# Fitting a nanobody to a DUF2442 protein

This site on a bacterial DUF2442 domain-containing protein poses two chemical problems at once. A helix presents aromatic and aliphatic side chains to be shielded from water, while the nearby N-terminal segment offers polar backbone groups that need hydrogen-bond partners if buried.

The target sequence: MMKTINIEEADYISDYKIHFKFNDGKENTVDFKPFILSSSHPDIQKYKNKQLFENFNLEYGEIEWNDYELAFPIFDLYQGHI

The starting nanobody: EVQLLESGGGEVQPGGSLRLSCAASGFTISDVYTHWYRQAPGKQREWVSTINIDGRISYASSVKGRFTISRDNAKNTLYLQMSSLRAEDTAVYYCAKSTYDEDEKDVDTYWGQGTLVTVKP

The predicted pose of the binder on its target:
Amino acid sequence: MMKTINIEEADYISDYKIHFKFNDGKENTVDFKPFILSSSHPDIQKYKNKQLFENFNLEYGEIEWNDYELAFPIFDLYQGHI
Amino acid sequence: EVQLLESGGGEVQPGGSLRLSCAASGFTISDVYTHWYRQAPGKQREWVSTINIDGRISYASSVKGRFTISRDNAKNTLYLQMSSLRAEDTAVYYCAKSTYDEDEKDVDTYWGQGTLVTVKP
Repeated sequence: MMKTINIEEADYISDYKIHFKFNDGKENTVDFKPFILSSSHPDIQKYKNKQLFENFNLEYGEIEWNDYELAFPIFDLYQGHI
Repeated sequence: EVQLLESGGGEVQPGGSLRLSCAASGFTISDVYTHWYRQAPGKQREWVSTINIDGRISYASSVKGRFTISRDNAKNTLYLQMSSLRAEDTAVYYCAKSTYDEDEKDVDTYWGQGTLVTVKP
């Protein structure tokens, strides 16, 4: 049975961790800290500011920050490997 | 032909343990996402646990710490070790496999027939 996978719920936990629930019921907690802290890219480094990082949006079943300035493929979040 | 054949269900007392098995044929179990789902009478099917292709494991919060998913690639078999069972764990347990199409953002899931687990109150 084929299903387009969308994020149904995304909740910030703490310390750059976000918990996801997908529309097939699968859940995953993703730790964004290594990605953000190890990046040398200024457009990513600004998300070290936790207030900015917590201010994400769910649009069309995808997670994004600041009008898609930062976004992740659903497959990476589904797998938990970013 | 793709087949997933669950076994190991039965009746158990609260606090007891069961080990479910899912024999896979027609595909290699380590090439796909493998899951356990369950469905209690009158309820929607609920995700329980997944092993990703890269071996990463995840659990629903309701079973974390009590259930252990594993696989034996040589036997092409998926397992669910259940312990500290509770009445609310009573359900038909389904083995499932899925493949993810990154371009279409689609998951194609195949289900087994299920095996019944009953935890007597």

Every structure and outcome here is a model's prediction, not an experimental result. Residues are numbered sequentially along each chain, without an antibody numbering scheme.

At the start, the nanobody's CDR1 loop meets target Phe75 and Tyr78, and CDR2 reaches target Gln79 through His81. CDR3 follows the target's N-terminus and touches the helix, while the framework covers target Asp24 through Glu27. Each variant makes replacements in the parent sequence, meaning the best binder so far.

## N52F + D108S

Binder Asn52 hydrogen-bonds to the backbone of target Gln79, and binder Asp108 to that of target Met1. The predicted effect of N52F + D108S is unfavorable for binding. No reliable pose emerges. Losing those polar contacts may be the cause, though either replacement could be responsible.

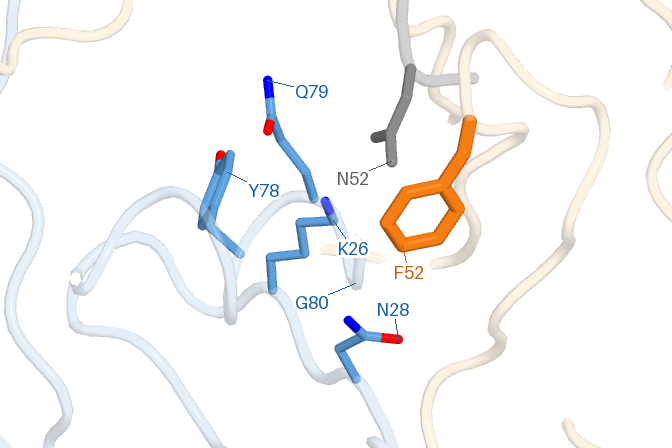
N52F near target Tyr78 and Gln79, with the old side chain gray, the new one orange and target residues blue. Each close-up shows one of several predicted models, with close polar atoms joined by dashes; the text follows the consensus of the predictions, so the two can differ.

## Y33F

Binder Tyr33, in CDR1, rests against target Phe75 and Tyr78. With Y33F, the binder is predicted to hold the target more tightly, and this becomes the parent sequence. Phe33 keeps both aromatic neighbors and adds target Gln79, while binder Val107 gains target Tyr78. Only a hydroxyl is removed, suggesting that this patch prefers a wholly nonpolar ring.

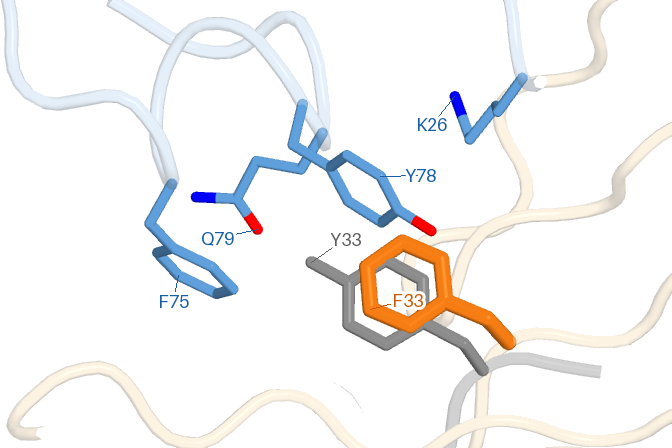
Y33F beside target Phe75, Tyr78 and Gln79.

## D106Q + D108Y

In CDR3, binder Asp106 hydrogen-bonds to target Thr4, and binder Asp108 to the backbone of target Met1. With D106Q + D108Y, predicted binding suffers. The nanobody docks differently, with Gln106 grazing target Tyr78 and Tyr108 finding no lasting partner. The short aspartates may help align the loop with the target's N-terminus.

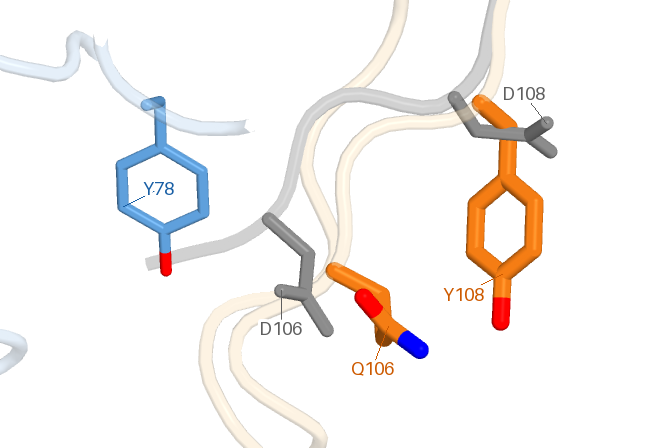
D106Q + D108Y near target Tyr78, with the old binder overlaid on the variant's pose.

## R56K + Y100N

Binder Arg56, in CDR2, hydrogen-bonds to target His81, while binder Tyr100, in CDR3, lies against target Ile5 and Phe75. Modelled binding with R56K + Y100N worsens sharply. The complex has no dependable arrangement. Losing the ring's nonpolar surface is a plausible cause, but so is losing arginine's broad hydrogen-bonding group.

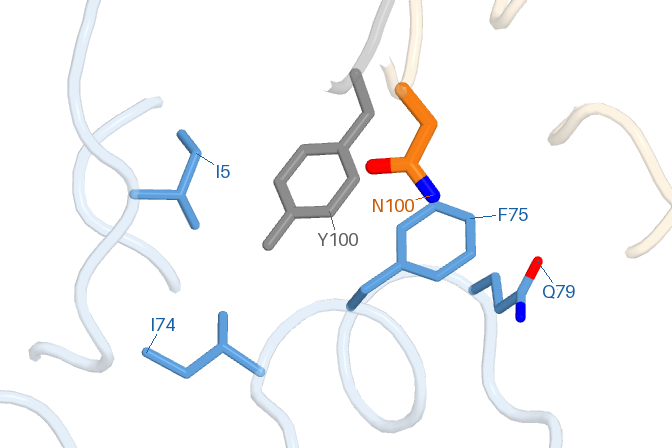
Y100N overlaid on the parent pose, near target Ile5 and Phe75.

## Y100D + V107I

Binder Tyr100 covers target Ile5 and Phe75. Binder Val107 touches target Ile5 and Tyr78 and pairs its backbone with target Lys3. Under Y100D + V107I, predicted affinity goes down steeply. The model cannot place the binder with confidence, perhaps because aspartate brings a charge to a greasy surface.

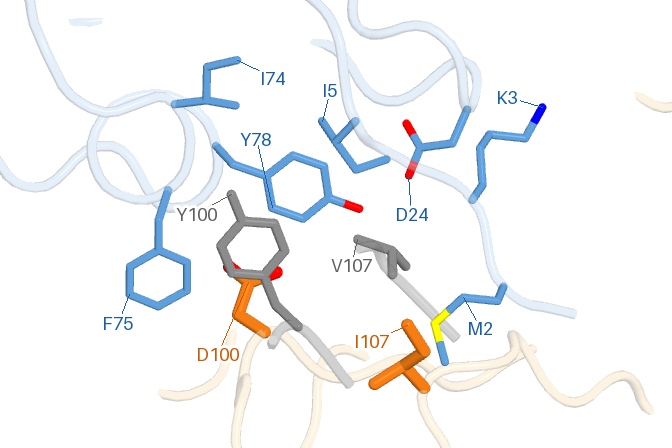
Y100D + V107I overlaid on the parent pose, near target Ile5, Phe75 and Tyr78.

## S58I + V107I

Binder Ser58, in CDR2, skims target Lys26 and Glu27, while binder Val107 sits against target Ile5 and Tyr78. The predicted effect of S58I + V107I on binding, judged against the parent sequence, is a large improvement. Both replacements carry forward.

Binder Ile58 remains peripheral. Binder Ile107 reaches target Ile74, and its backbone pairing moves from target Lys3 to Thr4 and Ile5. The backbones of binder Ile53 and Asp54 gain hydrogen bonds to target Gln79, although binder Arg56 loses its bond to target His81. The extra carbon at 107 plausibly fills space beside the helix, but neither replacement is tested alone.

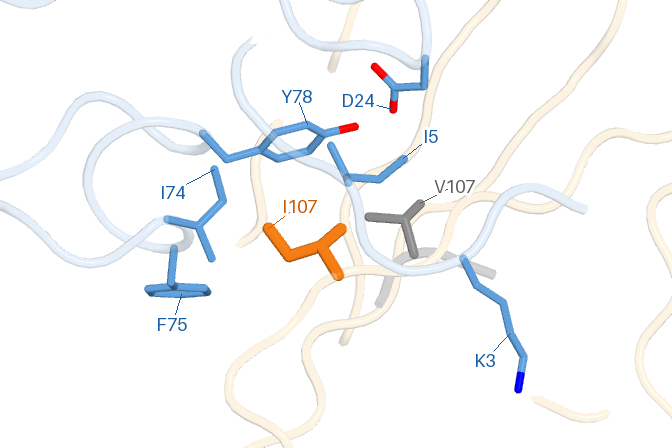
V107I among target Ile5, Ile74 and Tyr78.

## S98R

Binder Ser98, in CDR3, touches and hydrogen-bonds to target Tyr78. The computed effect of S98R is strongly unfavorable for binding. The nanobody adopts another pose, where Arg98 has no consistent partner. A long, charged side chain probably cannot fit where serine does.

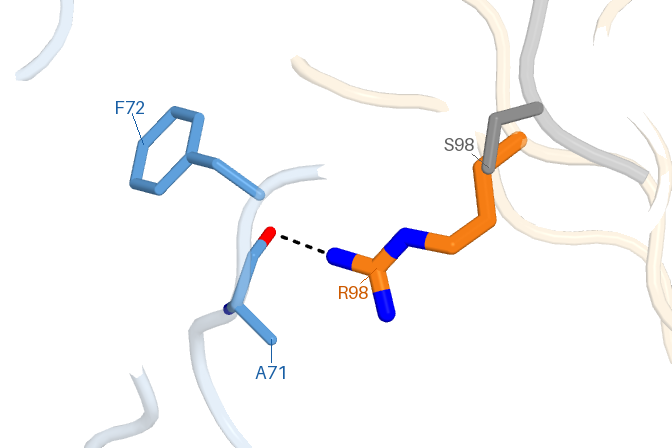
S98R near target Ala71 and Phe72, with the old binder overlaid on the variant's pose.

## F33Y + I107L

Binder Phe33 meets target Phe75, Tyr78 and Gln79, and binder Ile107 meets target Ile5, Ile74 and Tyr78. With F33Y + I107L, the binder is expected to hold the target far less tightly. Tyr33 keeps the same neighbors, but Leu107 loses target Ile74 and the backbone pairing. Binder Asp108 and Thr109 also lose hydrogen bonds. Tyrosine already ranks below phenylalanine here, and moving the side-chain branch at 107 may add to the cost.

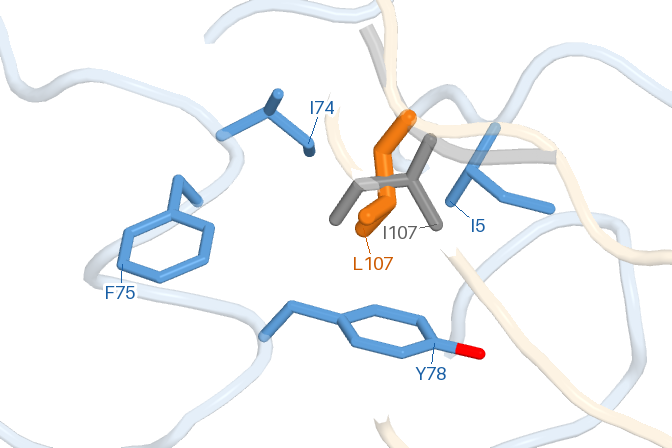
I107L beside target Ile5, Ile74 and Tyr78.

## I107W

Binder Ile107 nestles between target Ile5 and the helix. As for I107W, predicted binding suffers greatly. Trp107 touches target Ile5, Ile74, Phe75 and Tyr78, but in a different docking arrangement. The bulky ring probably finds room only by displacing the binder.

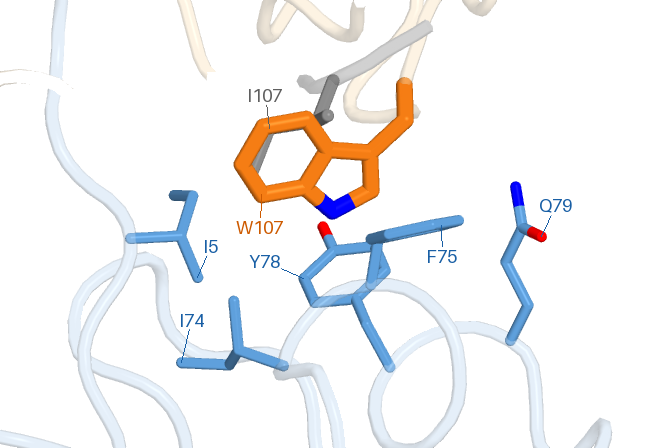
I107W near target Ile5, Phe75 and Tyr78, with the old binder overlaid on the variant's pose.

## I107Y + D108Y

Binder Ile107 pairs with the backbone of target Thr4 and Ile5. Binder Asp108 also bonds to that threonine's backbone and touches target Met1 and Lys3. Computed binding with I107Y + D108Y worsens markedly. No trustworthy pose results, possibly because adjacent large rings crowd this closely paired stretch.

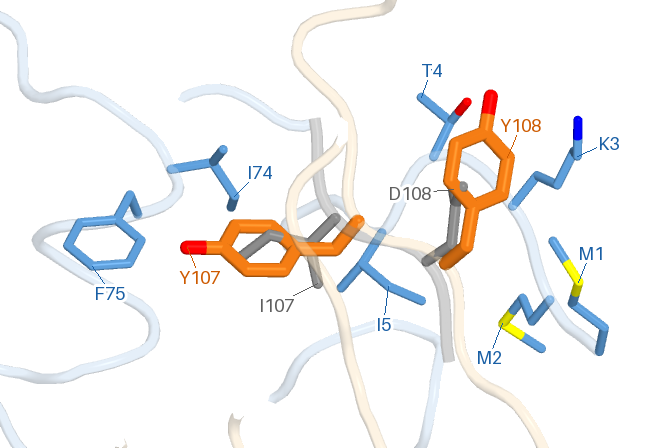
I107Y + D108Y overlaid on the parent pose, along target Met1 through Ile5.

## F33T

Binder Phe33 lies against target Phe75, Tyr78 and Gln79. Under F33T, predicted affinity falls a long way. The binder's placement becomes uncertain. Threonine is likely too small and polar to stand in for the ring.

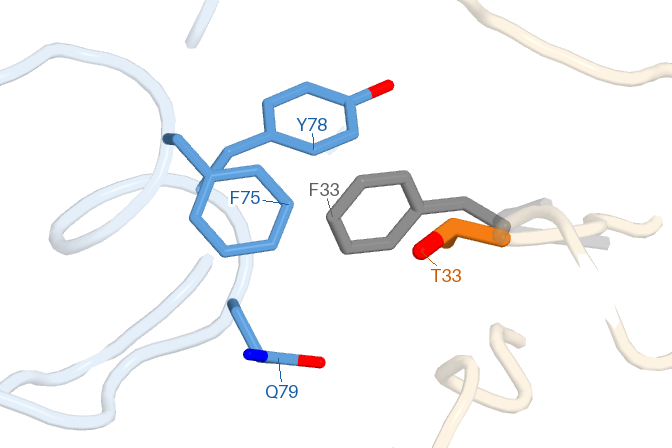
F33T overlaid on the parent pose, near target Phe75, Tyr78 and Gln79.

## I107P

Binder Ile107 supplies both nonpolar contact and backbone hydrogen bonds, the latter to target Thr4 and Ile5. Against the parent sequence, the modelled effect of I107P is a large reduction in binding. No convincing complex forms. Proline lacks an amide hydrogen and restricts the backbone, which probably disrupts the pairing.

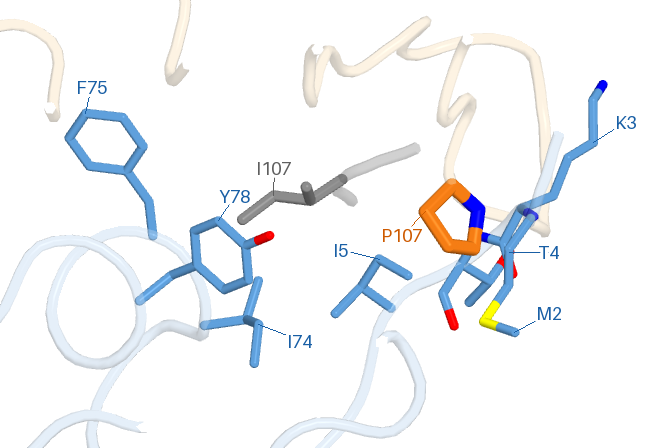
I107P overlaid on the parent pose, near target Thr4, Ile5 and Tyr78.

## Y100L + I107F

Binder Tyr100 leans on target Phe75, and binder Ile107 on target Ile5, Ile74 and Tyr78. The predicted effect of Y100L + I107F is highly unfavorable for binding. Both new side chains meet target Ile5 and Tyr78 in a shifted pose. Binder Phe107 reaches target Phe75 while binder Phe33 loses it, and binder His35 leaves target Lys26 and Tyr78. Redistributing bulk in CDR3 may pull CDR1 out of place.

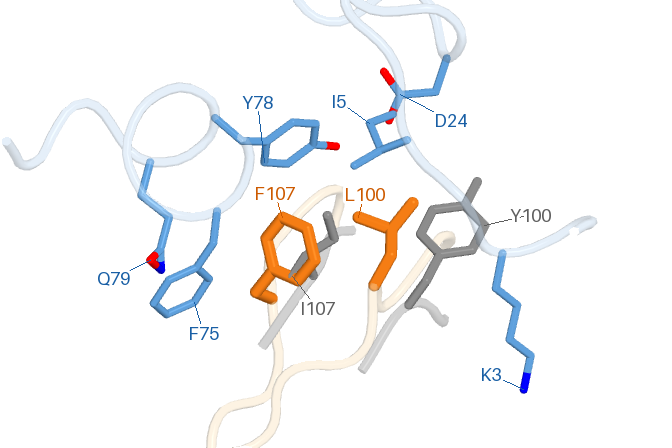
Y100L + I107F near target Ile5, Phe75 and Tyr78, with the old binder overlaid on the variant's pose.

## F33L

Binder Phe33 presents its ring to target Phe75, Tyr78 and Gln79. With F33L, the binder is predicted to grip much less tightly. Leu33 keeps those partners, and some contacts appear elsewhere, but binder His35 loses target Tyr78 and binder Tyr37 loses target Asp24. A flat ring may seat this face of the nanobody in a way leucine cannot.

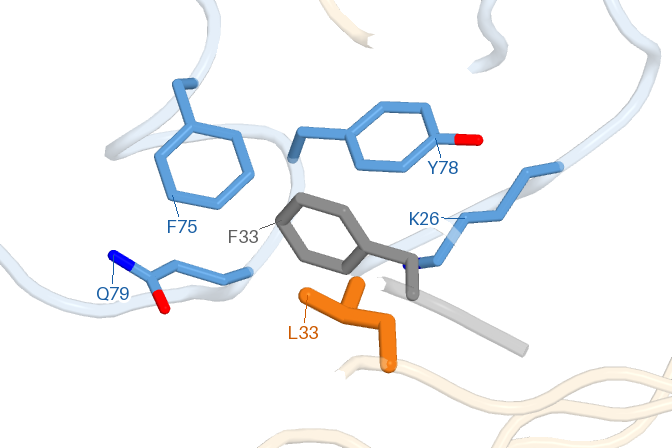
F33L beside target Phe75, Tyr78 and Gln79.

## I58Y + I107M

Binder Ile58 only brushes target Lys26 through Asn28, while binder Ile107 contacts target Ile5, Ile74 and Tyr78. In the case of I58Y + I107M, modelled binding suffers. Tyr58 settles against target Lys26 and Asn28 and bonds to the backbone of target Gln79. Met107 loses target Ile74, and its backbone pairing returns to target Lys3. A poorer fit for flexible methionine may outweigh the added contacts at 58.

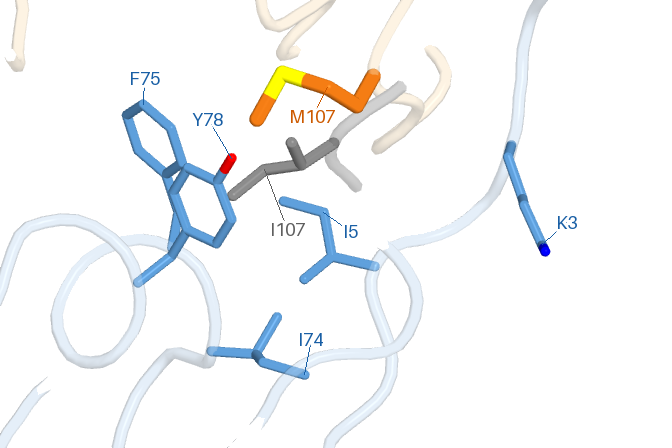
I107M near target Lys3, Ile5, Ile74 and Tyr78.

## K105W

Binder Lys105, in CDR3, makes only glancing contact with target Ile74. Predicted binding with K105W worsens. Trp105 is just as marginal, so its own contacts do not explain the result. The cost may be indirect, since hydrogen bonds rearrange along the loop and binder Ile107 loses its backbone bond to target Thr4.

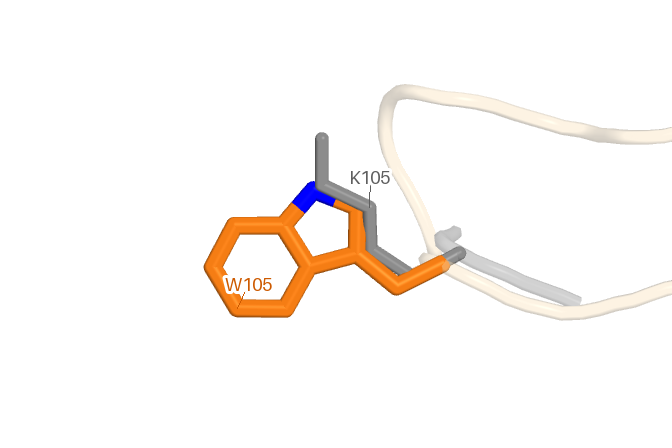
K105W, with no target residue close enough to draw.

## D54Y

Binder Asp54, in CDR2, touches target Gln79 and hydrogen-bonds to it through the binder backbone. Under D54Y, computed affinity drops sharply. The pose moves, Tyr54 hardly reaches that glutamine, and binder Asn52 and Ile53 also lose contacts with it. Aspartate may support a loop shape that tyrosine disturbs.

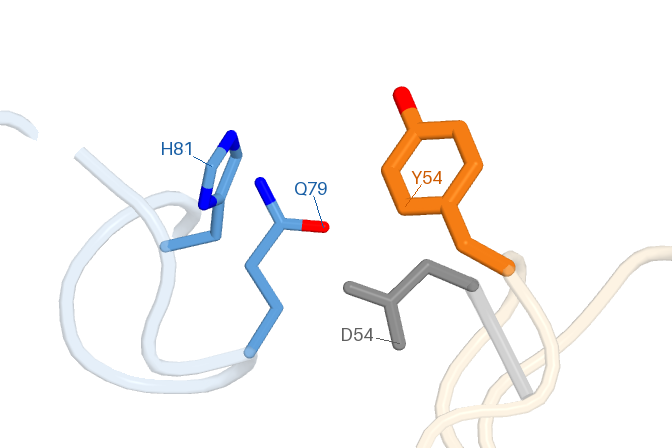
D54Y near target Gln79 and His81.

## F33L + Y110F

Binder Phe33 sits on the target helix, and binder Tyr110, in CDR3, touches target Met1. Relative to the parent sequence, the expected effect of F33L + Y110F is a large reduction in binding. Leu33 keeps its helix partners, while Phe110 has no stable contact. Binder His35 and Tyr37 lose the same contacts as with F33L alone. That replacement could account for the drop, leaving the cost of Y110F uncertain.

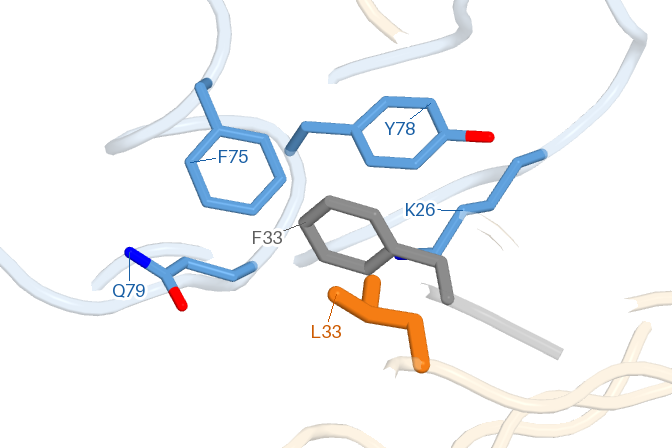
F33L near target Lys26, Phe75, Tyr78 and Gln79.

## Y33F + S58I + V107I

The best design overall carries Y33F + S58I + V107I. Its predicted binding is far better than the starting nanobody's, and its interface is modelled with confidence.

The final sequence: EVQLLESGGGEVQPGGSLRLSCAASGFTISDVFTHWYRQAPGKQREWVSTINIDGRIIYASSVKGRFTISRDNAKNTLYLQMSSLRAEDTAVYYCAKSTYDEDEKDIDTYWGQGTLVTVKP

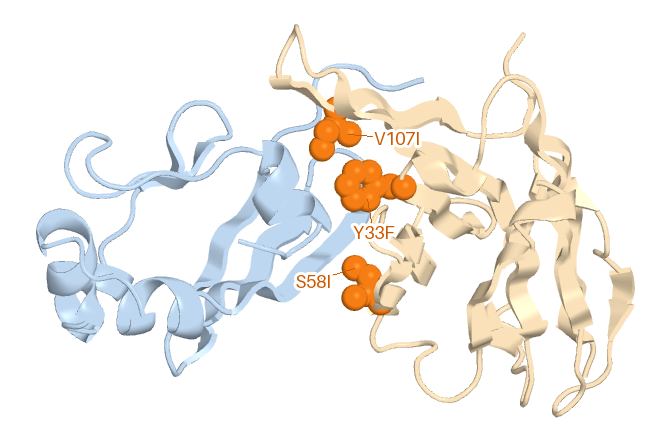
The whole complex, with the target pale blue, the binder pale orange and side chains that differ from the start as orange spheres.

## What this target wants

The predictions favor closely fitted nonpolar side chains against the target helix. At binder position 33, phenylalanine outranks tyrosine, leucine and threonine. At 107, isoleucine bridges target Ile5, Ile74 and Tyr78 while its backbone pairs with the N-terminal segment, though it shares credit with binder Ile58. Tryptophan and proline at 107 are strongly disfavored, and leucine, methionine, phenylalanine and tyrosine each lose when combined with another replacement.

Around that core, the predictions favor keeping the binder's small Ser98 against target Tyr78 and its Asp54 beside target Gln79. Paired replacements give weaker support for the binder's aromatic Tyr100 and polar Asn52, Arg56, Asp106 and Asp108. Binder His35, Tyr37 and Trp47 cover the patch around target Asp24 and Lys26 but are never varied.

The changes to avoid are added bulk at snug positions, loss of the rings facing target Phe75, and anything that disturbs CDR3's backbone pairing. In these models, a new local contact is seldom worth unsettling the rest of the interface.